# Substitutions in a nanobody against a chagasin domain protein

The target is a proteinase inhibitor I42 chagasin domain-containing protein from Methylocystis, possibly a single domain of it.

Target sequence: MVREMAIAALLLASPALADETLRLRPGASTTLRLSETPSTGYTWRLDTAASAGLDHLQIVDGGHQRGKNLPGAPGQRLWTLRARTPGTATIRFAYQRPWEPDPVETRAVVVEISP

Starting nanobody (VHH): QVQLVETGGGLVQPGGSLRLSCTASGFTSDDGAMNWVRQAPGKGLEWLSGITAGGLITYYADSVKGRFTISRDNAKNTLYLQMNSLQPDDTAVYFCAKGYLIYDGGGWGFGAFDYWGQGTQVTVSS

Numbering is sequential along each chain and follows no antibody scheme. All structures, and all verdicts on binding, are computed rather than measured.

The starting design lays its CDR3 loop along a target strand. Binder Leu101 and Tyr103 form backbone hydrogen bonds with target Asp61 and Ile59, respectively, and neighboring side chains rest on that strand and around target Leu46. From CDR2, binder Leu56 and Ile57 meet target Thr43. Each mutant is built on, and compared with, the working design, meaning the best one so far.

## 1. p.Tyr103Asn

Binder Tyr103 in CDR3 lies against target Leu46, Thr48 and Leu54. Asparagine here is predicted to impair binding severely, and the start remains the working design. The mutant cannot be placed reliably on the target. A short polar amide probably cannot cover this largely nonpolar patch as an aromatic ring does.

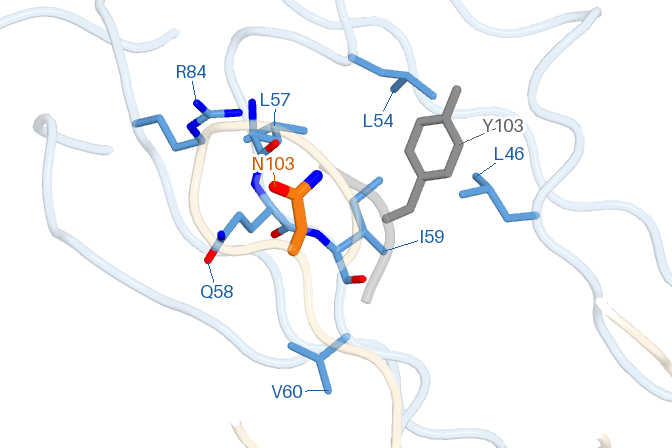
The p.Tyr103Asn substitution overlaid on the earlier pose, with the old side chain gray, the new one orange and target residues, including Leu46, Leu54 and Ile59, blue. In every panel, a dashed line is a polar contact in that particular model; the discussion ignores those that don't recur across predictions.

## 2. p.Thr52His, p.Tyr103Thr and p.Asp104Asn

Binder Thr52 grazes target Asp61 and Arg77, Tyr103 covers the Leu46 patch, and Asp104 has a backbone hydrogen bond to target Arg84. The calculation strongly disfavors this combination, which is dropped. No dependable pose emerges. Losing the ring at 103 may be explanation enough, but the three effects cannot be separated.

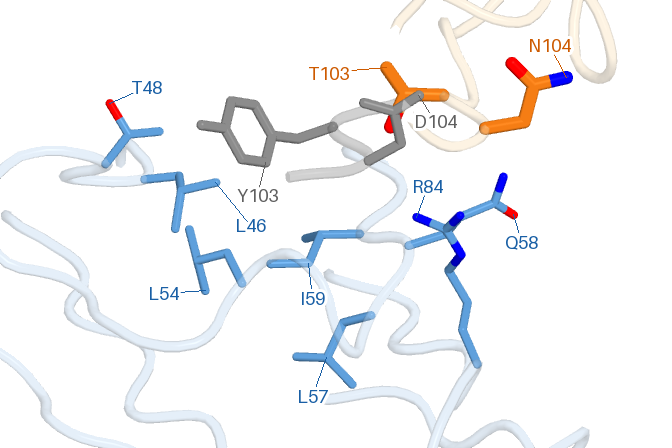
The p.Tyr103Thr and p.Asp104Asn substitutions overlaid on the earlier pose, near target Leu46, Leu54 and Arg84.

## 3. p.Thr52Ile

Binder Thr52 in CDR2 makes only glancing contact with target Asp61 and Arg77. Isoleucine is predicted to stabilize the complex and enters the working design. It settles against target Asp61 and Gly63, suggesting that the larger, nonpolar side chain fills space that threonine leaves open.

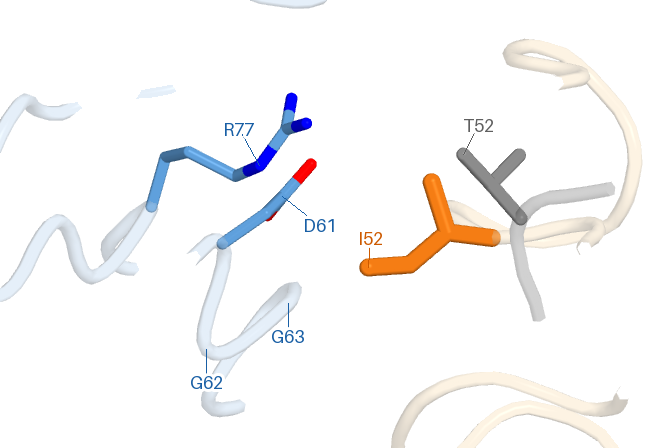
The p.Thr52Ile substitution beside target Asp61, Gly62, Gly63 and Arg77.

## 4. p.Asp31Glu, p.Tyr103Trp and p.Trp108Lys

Binder Asp31 in CDR1 has no consistent partner, Tyr103 covers target Leu46, Thr48 and Leu54, and Trp108 meets target Leu46, Asp61 and Trp79. This mutant is predicted to destabilize the complex greatly and is set aside. Its placement is uncertain. Altering both rings around target Leu46, one of them to a charged chain, plausibly disrupts nonpolar packing.

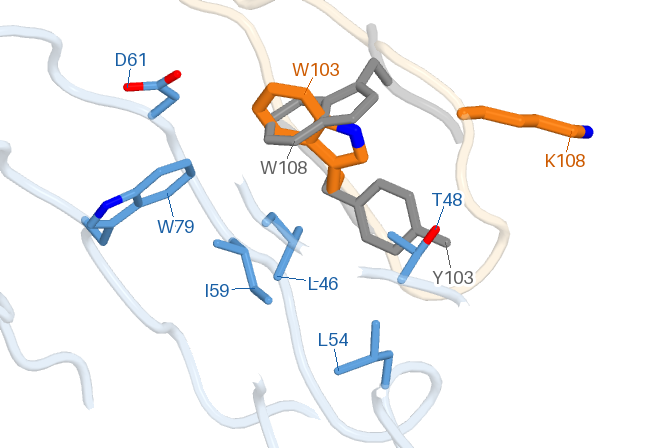
The p.Tyr103Trp and p.Trp108Lys substitutions with target Leu46, Leu54, Asp61 and Trp79.

## 5. p.Tyr103Asn

With Ile52 now present, asparagine again replaces the binder tyrosine that covers target Leu46, Thr48 and Leu54. Predicted binding is sharply impaired, so tyrosine stays. Once more there is no trustworthy pose, and the gain at position 52 apparently cannot compensate for the missing ring.

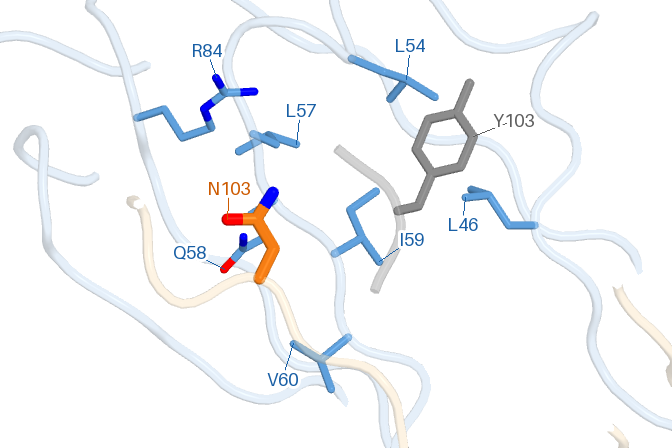
The p.Tyr103Asn substitution overlaid on the earlier pose, near target Leu46, Leu54 and Ile59.

## 6. p.Ile102Val

Binder Ile102 rests on Gln58 and Val60 of the target strand. The calculation is about neutral toward valine, and the working design keeps isoleucine. One carbon smaller, valine retains the contact with Gln58 but not Val60, so the extra reach seems to matter little.

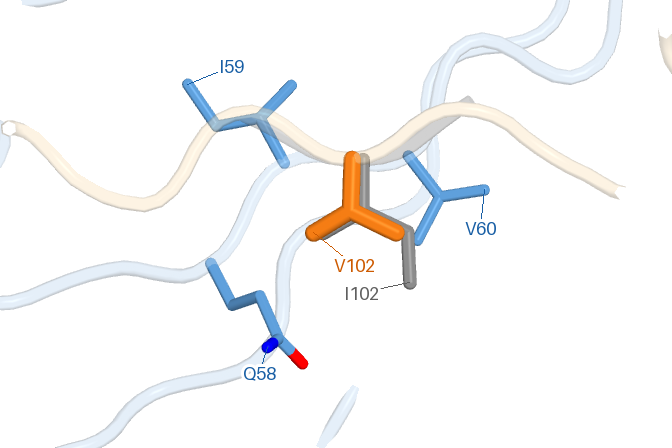
The p.Ile102Val substitution beside target Gln58, Ile59 and Val60.

## 7. p.Tyr103Trp

Tryptophan alone now replaces binder Tyr103 over target Leu46, Thr48 and Leu54. The substitution is disfavored by the calculation and is not kept, though it costs less than asparagine. Tryptophan preserves these contacts and the backbone bond to target Ile59, and adds packing against Ile59. The contacts do not explain the loss, but the bulkier ring may fit less comfortably.

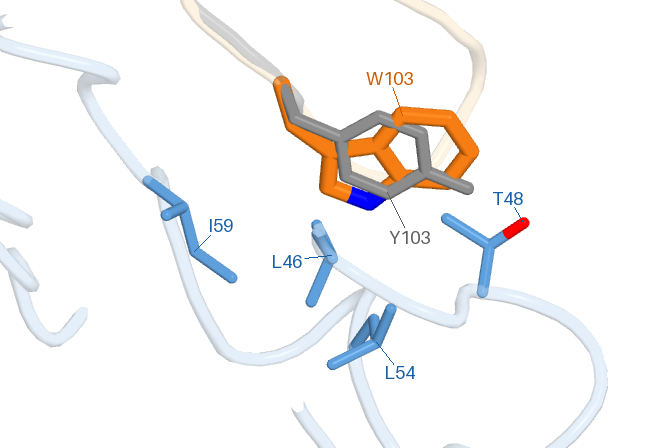
The p.Tyr103Trp substitution among target Leu46, Thr48, Leu54 and Ile59.

## 8. p.Tyr59Arg, p.Ile102Leu and p.Gly105Phe

Binder Tyr59 hydrogen-bonds to target Asp61, Ile102 lies on target Gln58 and Val60, and Gly105 brushes target Leu54, Asp55 and Leu57. Together the substitutions are predicted to impair binding, and none is retained.

The nanobody shifts. Its Arg59 finds no lasting partner, Leu102 keeps both strand contacts, and Phe105 meets target Arg84. Binder Asp104 gains a salt bridge to Arg84, plus packing and a hydrogen bond with target Gln58. However, binder Leu56 leaves target Pro38 and Gly41, and Ile57 leaves target Thr43. The CDR2 losses may outweigh the CDR3 gains, with no single substitution identifiable as the cause.

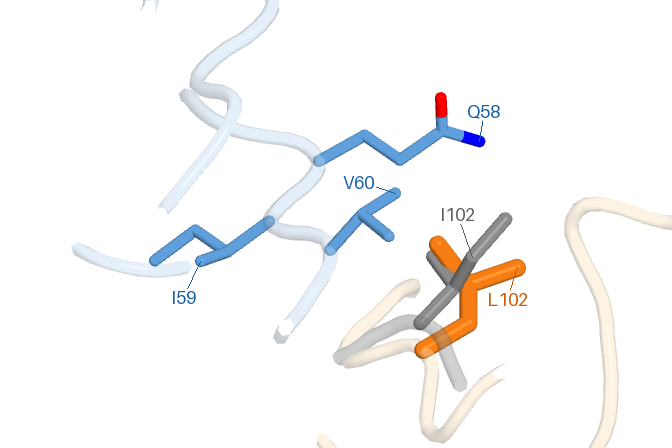
The p.Ile102Leu substitution beside target Gln58, Ile59 and Val60.

## 9. p.Ile52Asn

Binder Ile52 sits against target Asp61 and Gly63. Asparagine is predicted to destabilize the complex, so isoleucine remains. The amide makes no persistent contact, and binder Leu56 also loses target Pro38. Since isoleucine outperforms both threonine and asparagine, nonpolar bulk seems to suit this spot.

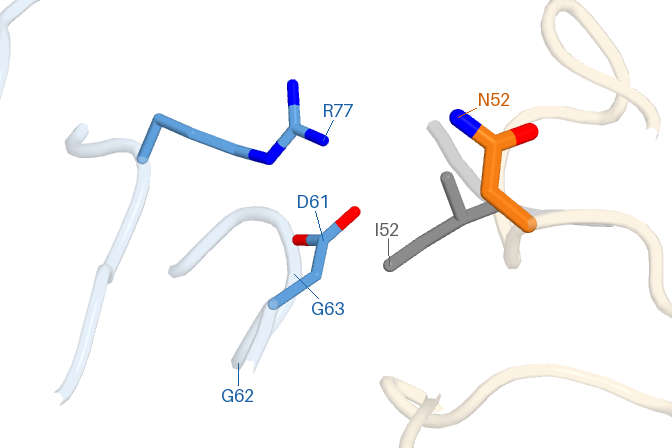
The p.Ile52Asn substitution near target Asp61, Gly63 and Arg77.

## 10. p.Phe110Pro

Binder Phe110 in CDR3 has no regular contact with the target. The calculation favors proline, which joins the working design. Proline has no such contact either, so direct interactions offer no explanation. Its restricted backbone might help hold the loop in a suitable shape.

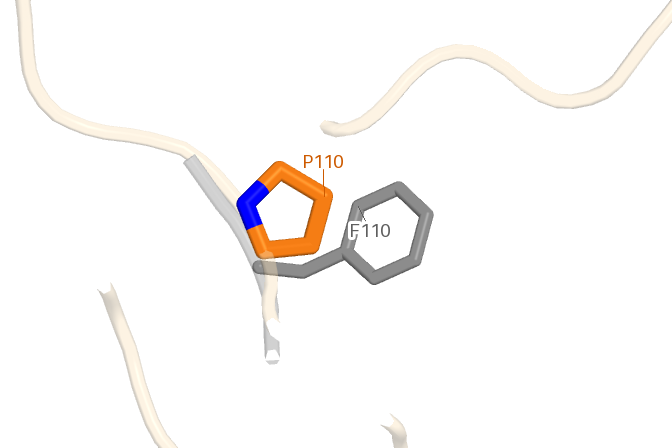
The p.Phe110Pro substitution, with no target residue near enough to draw.

## 11. p.Leu56Asp

Binder Leu56 in CDR2 nestles against target Pro38, Gly41 and Thr43. Aspartate is predicted to impair binding and is discarded. It gives up those contacts and only skims target Pro98. This uncharged surface probably offers too little to repay stripping water from a carboxylate.

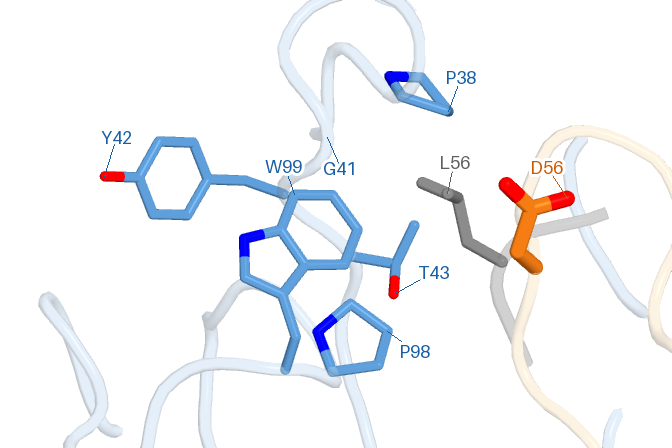
The p.Leu56Asp substitution with target Pro38, Gly41, Thr43 and Pro98.

## 12. p.Leu101His

Binder Leu101 pairs with target Asp61 through a backbone hydrogen bond. Histidine is predicted to improve binding and is carried forward. That bond persists, while binder Gly32 loses a backbone bond to target Gly62 and binder Tyr100 loses contact with target Val60. These changes do not account for the gain, though a more polar side chain may be more at ease where leucine has no target surface to cover.

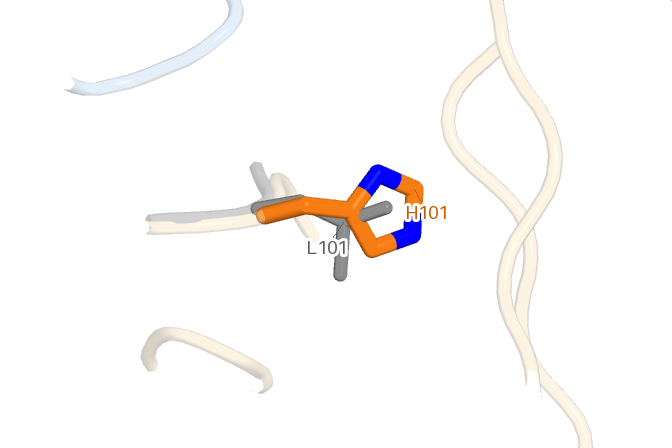
The p.Leu101His substitution, with no target residue within drawing range.

## 13. p.Leu56Asp, p.Ile57Asn and p.Trp108Phe

Binder Leu56 touches target Pro38, Gly41 and Thr43, Ile57 shares Thr43, and Trp108 lies against target Leu46, Asp61 and Trp79. The mutant is heavily disfavored by the calculation, leaving the working design unchanged. No reliable pose is found. Making CDR2 more polar while shrinking a CDR3 ring probably erodes two contact areas at once, although only p.Leu56Asp has been examined alone.

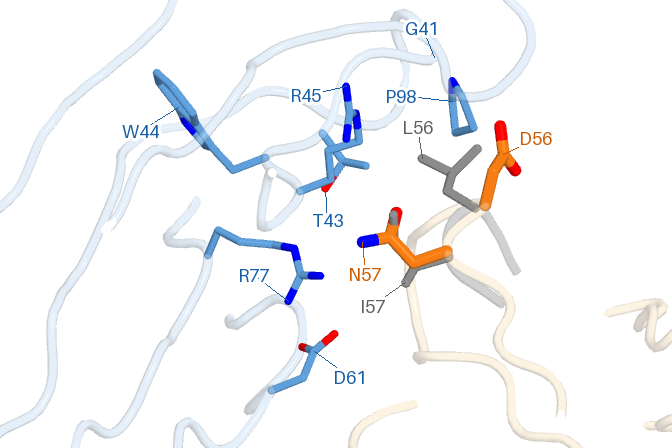
The p.Leu56Asp and p.Ile57Asn substitutions overlaid on the earlier pose, near target Gly41, Thr43 and Arg45.

## 14. p.Ala53Gly

Binder Ala53 in CDR2 only just reaches target Thr43 and Arg77. Removing its methyl group is predicted to destabilize the complex severely, and alanine stays. Glycine has no sustained contact, and binder Tyr59 no longer packs against target Asp61. These losses look small for such a penalty, so added loop flexibility may contribute.

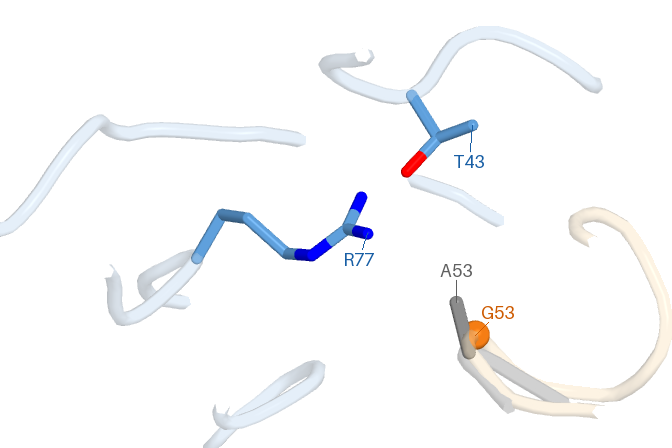
The p.Ala53Gly substitution beside target Thr43 and Arg77.

## 15. p.Ser29Phe, p.Tyr100Arg and p.Ile102Val

Binder Ser29 in CDR1 has no consistent partner, Tyr100 rests on target Gly62, and Ile102 spans target Gln58 and Val60. The calculation favors this mutant, which becomes the working design.

Binder Phe29 still lacks a partner, Arg100 reaches target Val60 as well as Gly62, and Val102 touches both Gln58 and Val60. Elsewhere, binder Ile57 gains target Arg45, Ile52 loses target Asp61 and Gly63, and Tyr59 loses its hydrogen bond to Asp61. Valine alone was about neutral in an earlier background, which hints at the other two substitutions. Arginine's long chain may lie well along the strand, but its effect is not isolated.

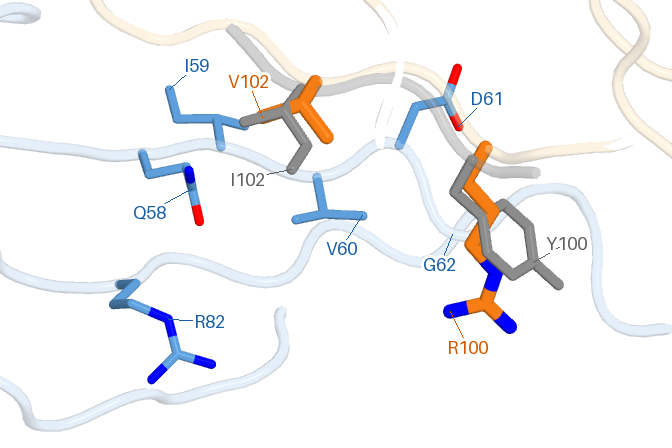
The p.Ile102Val and p.Tyr100Arg substitutions along target Gln58, Val60, Asp61 and Gly62.

## 16. p.Trp108Asn

Binder Trp108 in CDR3 leans on target Leu46. Asparagine is predicted to impair binding greatly, so tryptophan is kept. The mutant has no convincing pose. The large ring likely shields Leu46 from water and may also brace CDR3, roles that a small amide would fill poorly.

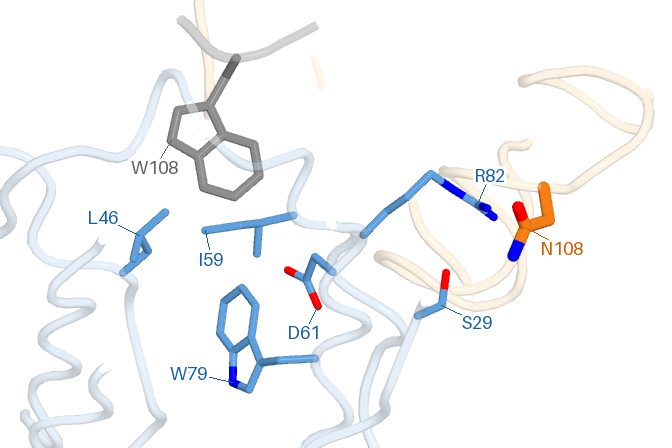
The p.Trp108Asn substitution overlaid on the earlier pose, near target Leu46, Asp61 and Trp79.

## The final design and what the target favors

Mutant 15 is the best overall, with predicted binding far better than at the start. It carries p.Ser29Phe, p.Thr52Ile, p.Tyr100Arg, p.Leu101His, p.Ile102Val and p.Phe110Pro. Its interface is modelled with confidence and includes a salt bridge from binder Asp31 to target Arg66.

Final sequence: QVQLVETGGGLVQPGGSLRLSCTASGFTFDDGAMNWVRQAPGKGLEWLSGIIAGGLITYYADSVKGRFTISRDNAKNTLYLQMNSLQPDDTAVYFCAKGRHVYDGGGWGPGAFDYWGQGTQVTVSS

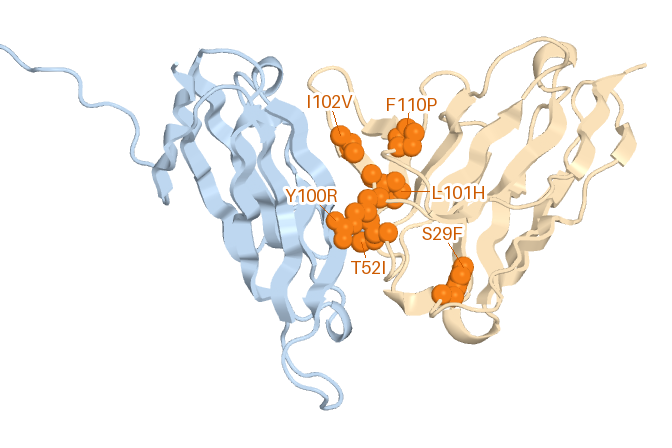
The whole final complex, with the target pale blue, the binder pale orange and side chains that differ from the start as orange spheres.

The predictions favor a CDR3 that pairs its backbone with target Ile59 and Asp61 and sets two aromatic residues, Tyr103 and Trp108, against target Leu46. Binder position 102 accepts isoleucine or valine. His101 and Pro110 are favored without adding contacts, while Phe29 and Arg100 are supported only in combination.

In CDR2, the predictions favor nonpolar Leu56 and Ile57 near target Thr43, along with Ala53. Isoleucine is preferred to threonine or asparagine at 52, although its packing does not persist in the final design. The calculations argue against small polar residues at 103 or 108, tryptophan at 103, aspartate at 56 and glycine at 53.